# An antibody Fv against a Sphingomonas DUF6894 domain-containing protein

Target: MPIYYFEIADANPAIPCVGENLPSLAAARCFALKYAGLLIRDQGEVFWGGEEWVMTVSDVNHLTMFTIMICSTDAPATLNLKMLI

Starting heavy (HC) and light (LC) variable domains, each numbered sequentially: VH: EVQLQESGPSLVKPSQTLSLTCSVTGDSVTNNHWSWIRKFPGNKLEYMGYINVDGSTYYHPSLKSRISITRDTSKNQYYLQLNSVTTEDTATYYCASNGNSVWGAGTTVTVSS VL: DIVLTQSPATLSVTPGDSVSLSCRASQSVILFLHWYQQKSHESPRLLIKYADMLESGIPSRFSGSGSGTDFTLSINSVETEDFGMYFCQQGWRRPHTFGGGTKLEIK

Predicted complex (target, then binder):
């Protein structure tokens, strides 16, 4: 079975790279989405610690197969609250 | 097909160094991370540590002062060295592949005076 | 260290029964929870990886479920070869730790 690496950049705190043998790219996509969803559920405070959250999935040769990116943008109301005091 | 086999002494005296070898077939020792796991009498399992693809190591904190995991690419083997053993180190020692999907048969080591 | 608590410690069943084994983590391990079987006089065998992914060559009567802190290994219609020890192991945070095990024995 081919190996896929799942790396998460700019997580706070840092998340170790995961390597897993999966039967196909379709399986790697499913695993990536499940893993990302559980990270968001259980590590939500860490998620909001950075500007964006990027999971990069690569093969044995470190060729990127796909990425998942999640980012958030504060609305003007929230920016004004941060500027109070 | 990856296969792992432990080898080494079955009896070690207290205060001596336990040295075990894991022979890897079906894969290069540099292509994967490889671990050592032991099972105590009473069915307790302990993940002792591993050696990464890049040669860096991780050791269980309780063992860090006494453990060393190394490898030899020419022999396609990796090794466990555990210094200053006591009777509490009596266990069955296993080598295992990445994700613990393949295990060696295990080797029972008794530490006794 | 993340403590894994397995229950029950011993489970006595008749072949053909369906059973569930519990593993609870002291903190979230996300999906990094793996299940092993160890029969008498054998090395451990990986059954389930990442909570619910059945390892190749493992019978489909085995299944895993859960995430976070609560995980279950289920055996649908236990067979005589299934008796032995079952361990969970977390790979989320160092040190990687094992549960204390559940002994599955014939009633």
């Amino acid at each position: 079975m081919p190996i896929y690496y799942f790396e998460i950049a700019d997580a706070n705190p840092a998340i170790p790279c995961v390597g897993e043998n999966l039967p196909s790219l379709a399986a790697a996509r499913c695993f990536a989405l499940k893993y990302a969803g559980l990270l968001i559920r259980d590590q939500g405070e860490v998620f909001w610690g950075g500007e964006e959250w990027v999971m990069t999935v690569s093969d044995v040769n470190h060729l990127t197969m796909f990425t998942i990116m999640i980012c958030s943008t504060d609305a003007p109301a929230t920016l004004n609250l941060k500027m109070l005091i | 097909e990856v296969q792992l086999q432990e080898s080494g002494p079955s009896l070690v005296k207290p205060s001596q160094t336990l040295s075990l070898t894991c022979s890897v077939t079906g894969d290069s020792v540099t292509n994967n991370h490889w671990s050592w796991i032991r099972k105590f009498p009473g069915n307790k399992l302990e993940y002792m540590g591993y050696i990464n693809v890049d040669g860096s190591t991780y050791y269980h904190p309780s063992l860090k002062s006494r453990i060393s995991i190394t490898r030899d690419t020419s022999k396609n083997q990796y090794y466990l060295q555990l210094n200053s053993v006591t009777t509490e180190d009596t266990a069955t020692y296993y080598c295992a592949s990445n994700g613990n999907s393949v295990w060696g048969a295990g080797t029972t080591v008794t530490v006794s005076s | 260290d993340i403590v894994l608590t397995q229950s029950p410690a011993t489970l006595s069943v008749t072949p053909g029964d369906s059973v569930s084994l519990s593993c609870r983590a002291s903190q979230s391990v996300i999906l990094f929870l793996h299940w092993y079987q160890q029969k008498s006089h054998e090395s451990p065998r990986l059954l389930i990886k990442y909570a619910d992914m059945l390892e190749s060559g493992i019978p489909s009567r085995f299944s895993g479920s859960g995430s976070g802190t609560d995980f279950t290994l289920s055996i649908n219609s236990v067979e005589t070869e299934d008796f032995g020890m079952y361990f969970c192991q977390q790979g989320w945070r160092r040190p990687h730790t094992f549960g204390g095990g559940t002994k599955l024995e014939i009633k």

Every structure and every effect on binding described here comes from computation, not experiment.

## The LC loops along the target helix

Round 1 changes LC serine 28 to lysine and LC tryptophan 92 to phenylalanine, leaving a binder predicted to be weaker than the starting design, our initial template. Lys28 still touches target Asp42 but lacks the serine's hydrogen bond, and no salt bridge replaces it. Phe92 only grazes target Pro16 and Gln43, whereas the tryptophan rested against Ile15 and Leu39. Either loss could be responsible.

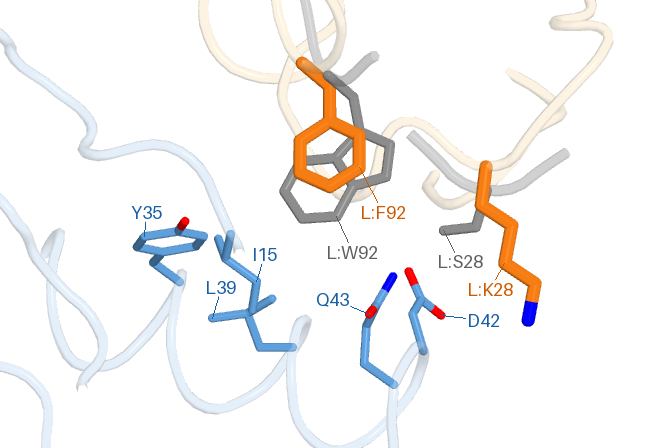
LC tryptophan 92 to phenylalanine and serine 28 to lysine near target Ile15, Leu39 and Asp42, with old side chains gray, new ones orange and target residues blue. Here and below, any dashes link polar atoms that lie close in one sampled model; the description keeps to bonds found in a majority of the models.

Round 2 combines HC asparagine 98 to arginine, LC serine 28 to leucine and LC leucine 31 to tyrosine, and the prediction flags a large affinity loss. The complex cannot be placed reliably, so there are no new contacts to read. Leucine cannot supply Ser28's hydrogen bond, and tyrosine may fit poorly where Leu31 met target Phe31, Lys34, Tyr35 and Leu38.

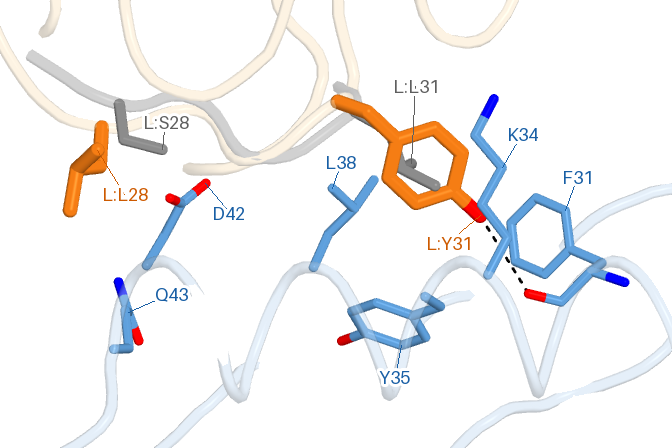
LC leucine 31 to tyrosine and serine 28 to leucine, with target Phe31, Tyr35, Leu38 and Asp42.

With HC asparagine 98 to isoleucine and LC leucine 31 to phenylalanine, round 3 is predicted to bind about as well as the template, which stays unchanged. LC Phe31 keeps the leucine's contacts except target Lys34, so this greasy patch seems to tolerate a plain ring. HC Ile98 finds no stable partner, but the asparagine was only brushing the target.

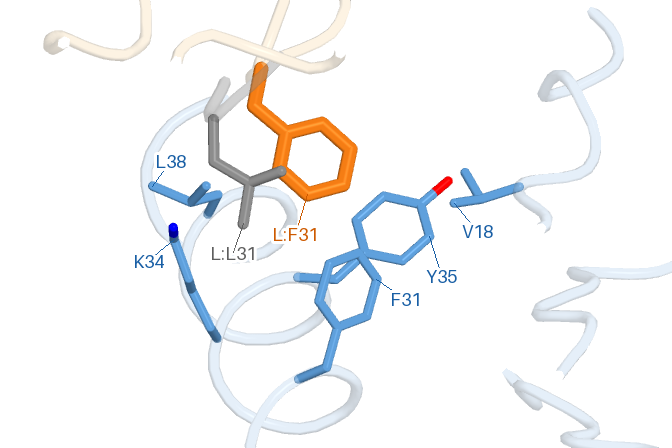
LC leucine 31 to phenylalanine beside target Phe31, Tyr35 and Leu38.

## The HC edge and the central hydrophobic surface

In round 4, HC histidine 33 to isoleucine, HC asparagine 52 to glutamate and LC tryptophan 92 to phenylalanine strengthen the modelled association. Two previously idle HC positions now engage a target strand: Ile33 leans on Ile3, and Glu52 accepts a hydrogen bond from Tyr5. HC Asn98 also bonds to the backbone of target Gly19. LC Phe92 trades target Leu39 for Pro16 and Tyr35 while keeping Ile15, a closer fit than in round 1, so its seating seems to depend on context. The credit cannot be divided, and all three substitutions enter the template.

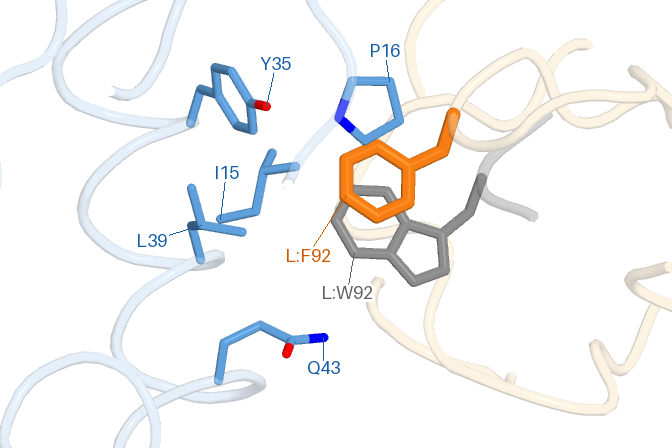
LC tryptophan 92 to phenylalanine among target Ile15, Pro16, Tyr35 and Leu39.

Round 5 takes LC isoleucine 30 to tryptophan, phenylalanine 32 to arginine and tyrosine 50 to asparagine, a large step backward in predicted binding. Ile30 spanned target Tyr35, Leu38, Leu39 and Asp42; the tryptophan reaches only Leu39. Arg32 gains a salt bridge to target Glu20 but gives up Phe31 and Tyr35, while Asn50 keeps the hydrogen bond to Glu20 with less packing. LC Ser28 also loses target Asp42. Charge pairing apparently cannot repay so much lost nonpolar contact.

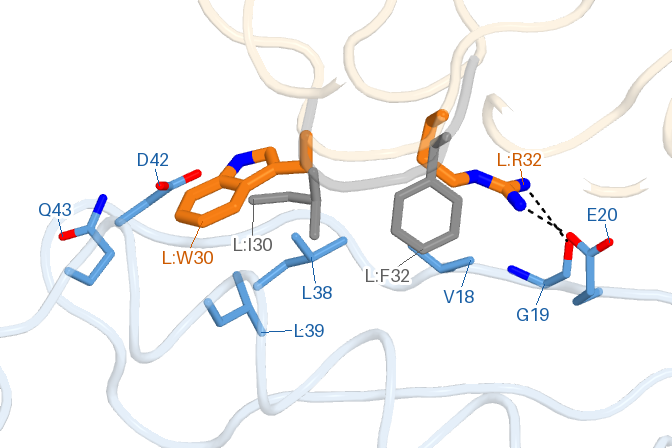
LC isoleucine 30 to tryptophan and phenylalanine 32 to arginine, with target Val18, Glu20 and Leu39.

Round 6 changes only LC arginine 93 to glutamine, and the binder is expected to be weaker. The arginine lay against target Pro16 and hydrogen-bonded to the backbone of Ala14. The shorter glutamine merely skims Pro16, suggesting that this position needs enough reach to engage the loop.

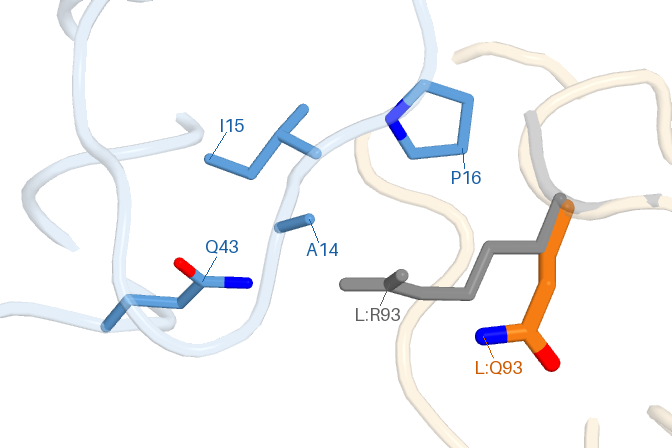
LC arginine 93 to glutamine beside target Ala14 and Pro16.

Round 7 brings HC isoleucine 33 to leucine, LC leucine 31 to histidine and LC phenylalanine 32 to tryptophan, and the computed affinity falls. The pose shifts. Trp32 spreads across target Ile15, Pro16, Val18, Tyr35 and Leu39, but His31 keeps only Leu38 and adds a hydrogen bond to Asp42. HC Leu33 misses target Ile3, and HC Glu52 loses Tyr5. A broader local footprint seems to come at the expense of contacts elsewhere.

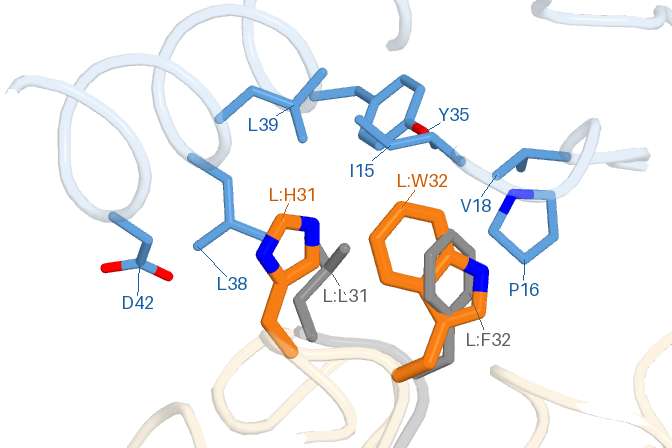
LC phenylalanine 32 to tryptophan and leucine 31 to histidine near target Pro16, Tyr35 and Leu38, with the old binder laid onto the new pose.

With HC asparagine 32 to tyrosine, LC leucine 31 to asparagine and LC tyrosine 50 to glutamine, round 8 is expected to bind far less well than the template. Asn31 retains only target Leu38. Gln50 preserves the hydrogen bond to target Glu20 and the contact with Phe31, but no longer lies along Glu20. HC Tyr32 is as peripheral as its predecessor. I suspect the polar LC side chains cover this surface too poorly.

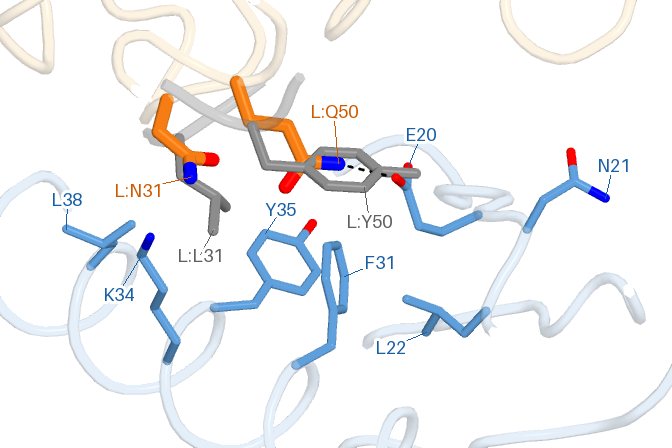
LC tyrosine 50 to glutamine and leucine 31 to asparagine, with target Glu20, Phe31 and Leu38.

In round 9, HC aspartate 54 to glutamate and HC asparagine 98 to aspartate weaken the predicted association. Asn98 now matters more than in round 3, having hydrogen bonds to target Asn21 and the Gly19 backbone. Aspartate lacks its amide donor and makes neither bond, while Glu54 loses a faint contact with target His62. The pose moves, and the HC lets go of target Ile3, Tyr5 and Val60.

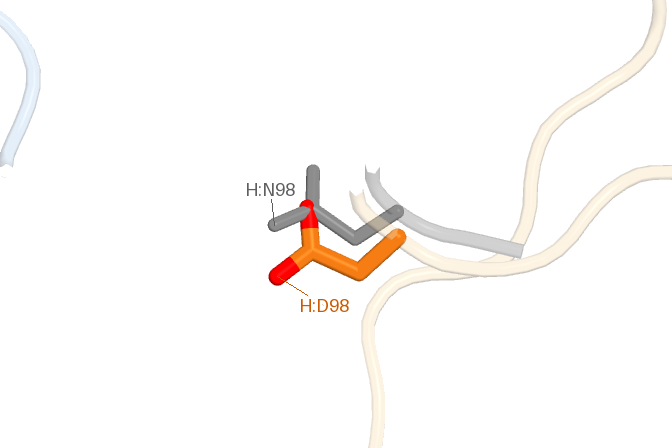
HC asparagine 98 to aspartate, with the old binder laid onto the new pose and no target residue close enough to draw.

## The third LC loop and its surroundings

Round 10, LC leucine 31 to asparagine with LC phenylalanine 92 to aspartate, is a major setback for modelled binding. Asp92 hardly reaches target Pro16 and abandons Ile15 and Tyr35. Asn31 holds Leu38 and bonds to Asp42 on the target, but loses the rest of the leucine's patch as the pose shifts. Both sites appear to prefer hydrocarbon to small polar groups.

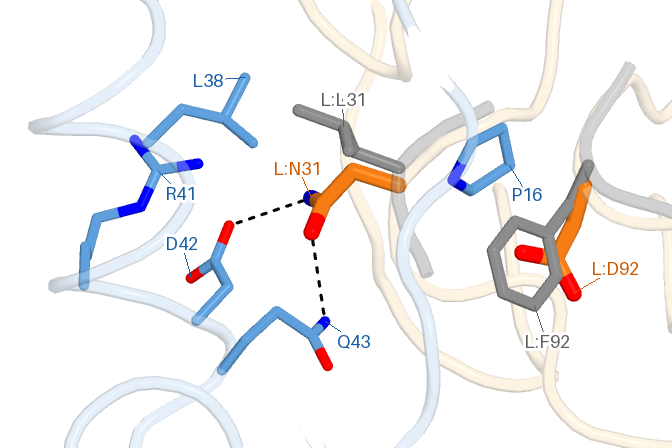
LC leucine 31 to asparagine and phenylalanine 92 to aspartate near target Pro16, Leu38 and Asp42, with the old binder laid onto the new pose.

Round 11 changes LC arginine 93 to tyrosine, giving a binder predicted to be stronger. The bond to target Ala14 goes, but the tyrosine keeps Pro16 and hydrogen-bonds to Gln43. Aromatic rings sit well against proline, and the hydroxyl offers a distant polar tip that plausibly suits this site. LC Phe92 adds target Val18, and HC Glu52 settles against Tyr5. This isolated substitution joins the template.

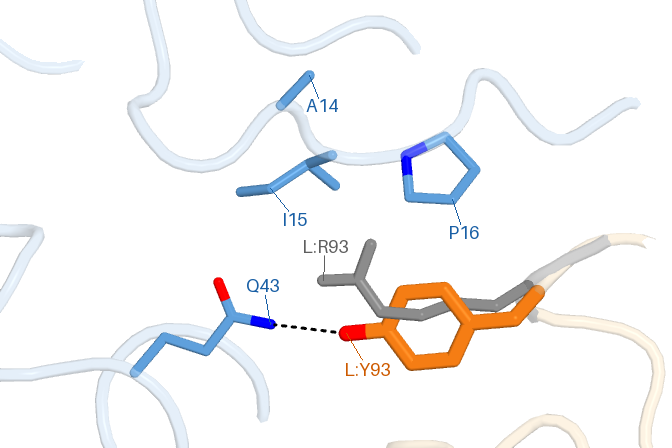
LC arginine 93 to tyrosine, with target Ala14, Pro16 and Gln43.

Round 12 pairs HC isoleucine 33 to alanine with LC tyrosine 93 to threonine, and the prediction signals an affinity loss. Both side chains shrink and neither holds a steady contact, giving up target Ile3 on one side and Pro16 and Gln43 on the other. The binder shifts and HC Glu52 leaves target Tyr5, as though these outer contacts had helped fix its orientation.

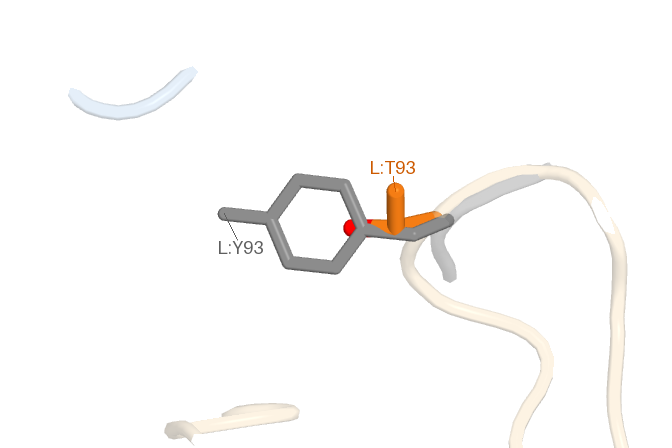
LC tyrosine 93 to threonine, with the old binder laid onto the new pose and no target residue within drawing range.

With HC aspartate 54 to phenylalanine and LC glycine 91 to threonine, round 13 is predicted to fall far below the template as a binder. Phe54 makes fuller contact with target His62, yet the HC loses Ile3 and Tyr5. Gly91 only brushed target Val18, and Thr91 has no stable partner. A side chain there might disturb the loop, but the contacts do not reveal which substitution causes the damage.

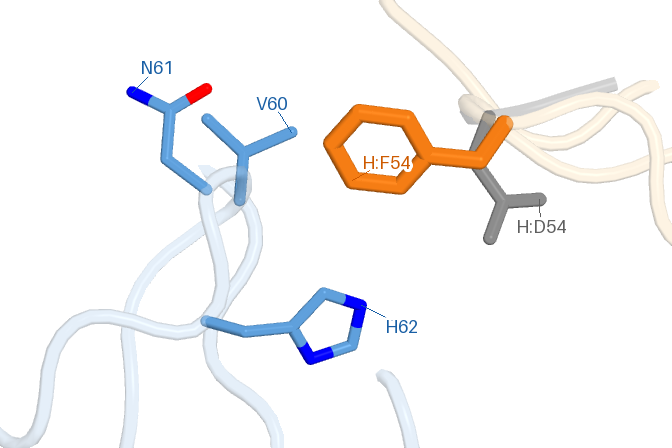
HC aspartate 54 to phenylalanine beside target Val60, Asn61 and His62.

In round 14, LC aspartate 52 to glycine, phenylalanine 92 to leucine and tyrosine 93 to phenylalanine greatly weaken the computed association. Glycine removes the salt bridge to target Lys34. Leu92 keeps only Pro16 from a patch that included Ile15, Val18 and Tyr35, and Phe93 disengages in a shifted pose. Hydrophobicity alone seems insufficient in this loop, although the lost salt bridge confounds the comparison.

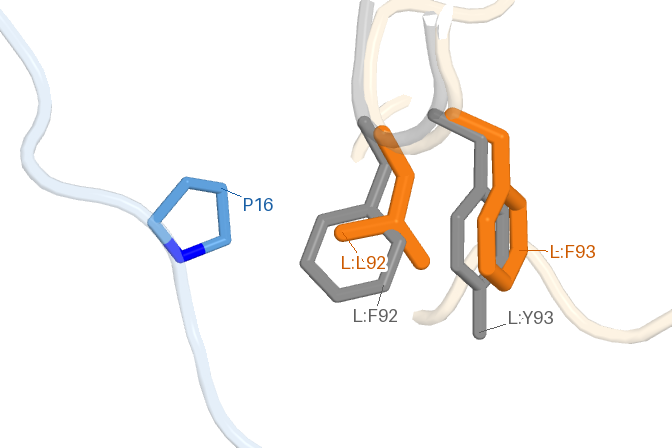
LC phenylalanine 92 to leucine and tyrosine 93 to phenylalanine near target Pro16, with the old binder laid onto the new pose.

Round 15 takes HC isoleucine 33 to glutamate, HC glutamate 52 to lysine and LC phenylalanine 92 to tyrosine, a steep step down in expected binding. Glu33 is a poor chemical match for target Ile3, Lys52 cannot accept Tyr5's hydrogen bond, and both lose contact. The HC also releases target Val60 and Gly19. LC Tyr92 retains only target Pro16, perhaps because its hydroxyl is awkward to accommodate.

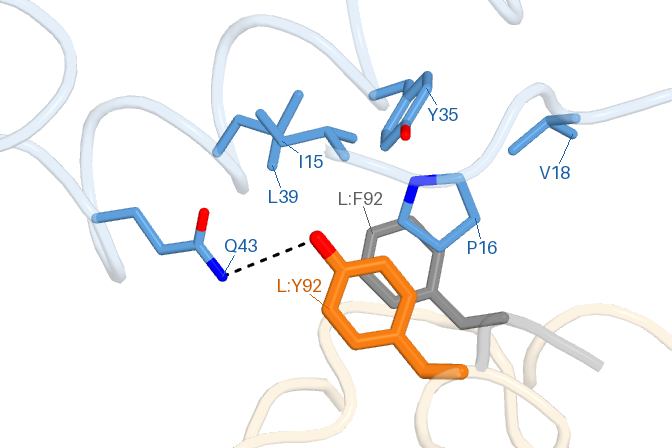
LC phenylalanine 92 to tyrosine, with target Ile15, Pro16, Val18 and Tyr35.

## The rim of the interface and the helix face

Round 16 changes LC methionine 53 to glutamate and LC histidine 96 to tyrosine, leaving a binder modelled as stronger. Neither position steadily touches the target before or after, so direct contacts do not explain the result. LC Arg94 gains a hydrogen bond to the backbone of target Cys17, which could reflect a subtle adjustment of its loop. Both substitutions go into the template.

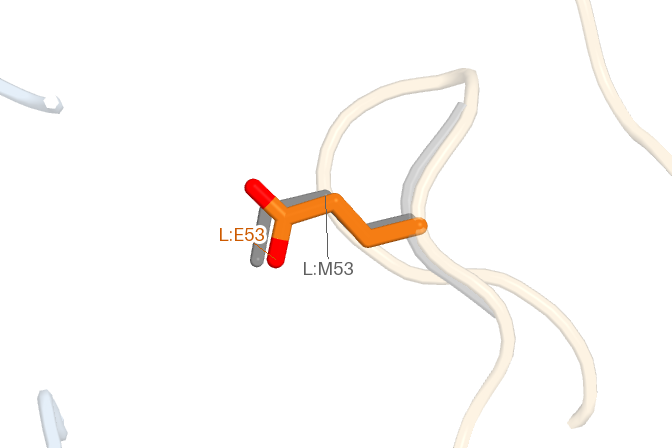
LC methionine 53 to glutamate, with no target residue near enough to draw.

For round 17, LC leucine 31 to tyrosine and LC tyrosine 93 to lysine, the forecast is a large affinity loss. LC Tyr31 misses target Phe31, while Lys93 loses Gln43 and scarcely meets Pro16. LC Ser28 comes away from target Asp42, and a new salt bridge from LC Glu53 to target Lys34 does not compensate. Tyrosine at 31 also accompanied the drop in round 2, though it is never tested alone.

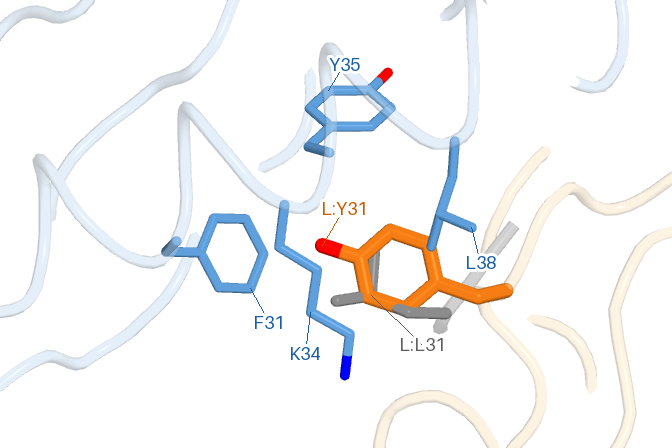
LC leucine 31 to tyrosine beside target Phe31, Lys34, Tyr35 and Leu38.

With HC glutamate 52 to aspartate, LC leucine 31 to phenylalanine and LC tyrosine 93 to isoleucine, round 18 is predicted to bind less well than the template. The first two preserve their target partners. Ile93 keeps target Pro16 but cannot hydrogen-bond to Gln43, making it the likeliest culprit. LC Phe92 also loses target Val18, and HC Asn98 no longer rests against Asn21.

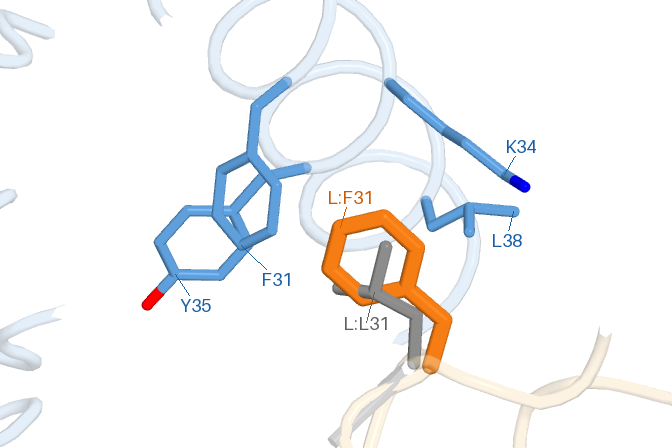
LC leucine 31 to phenylalanine against target Phe31, Lys34, Tyr35 and Leu38.

## What this target wants

The best design is the round 16 template, carrying HC Ile33 and Glu52 with LC Glu53, Phe92, Tyr93 and Tyr96. It is predicted to bind far better than the start, through a confidently modelled interface.

Its sequence: VH: EVQLQESGPSLVKPSQTLSLTCSVTGDSVTNNIWSWIRKFPGNKLEYMGYIEVDGSTYYHPSLKSRISITRDTSKNQYYLQLNSVTTEDTATYYCASNGNSVWGAGTTVTVSS VL: DIVLTQSPATLSVTPGDSVSLSCRASQSVILFLHWYQQKSHESPRLLIKYADELESGIPSRFSGSGSGTDFTLSINSVETEDFGMYFCQQGFYRPYTFGGGTKLEIK

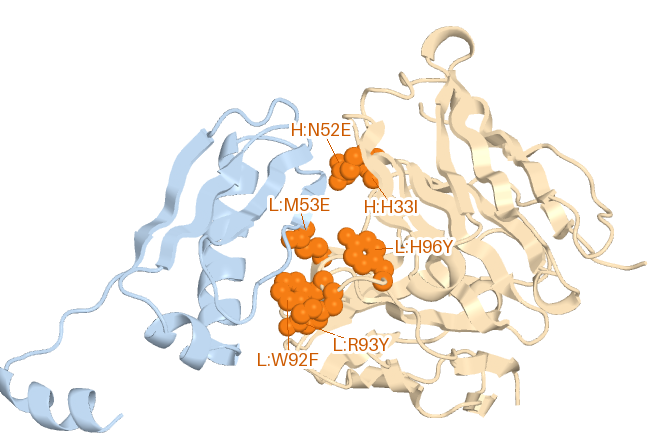
The whole final complex, with the target pale blue, the binder pale orange and side chains that differ from the start as orange spheres.

The predictions favor a hydrophobic LC core, with Ile30, Leu31 and Phe32 covering target Phe31, Tyr35, Leu38 and Leu39. Phenylalanine appears tolerable at LC 31. Against the target loop around Ile15 and Pro16, they favor phenylalanine at LC 92 and tyrosine at LC 93, the latter also reaching Gln43.

Around that core, they favor matched polar partners: LC Ser28 for target Asp42, LC Tyr50 for Glu20, LC Asp52 for Lys34, LC Ser67 for Arg41 and LC Arg94 for the Cys17 backbone. The HC appears to steady the other edge, with Ile33 and Val53 on target Ile3 and Val60, an acidic residue at 52 for Tyr5, and the Asn98 amide for Gly19 and Asn21.

They disfavor polar replacements at LC 31 and 92, short side chains at LC 93, and added bulk or a new salt bridge that costs existing contacts. Most of these preferences are inferred from combined substitutions; only those at LC 93 are tested in isolation.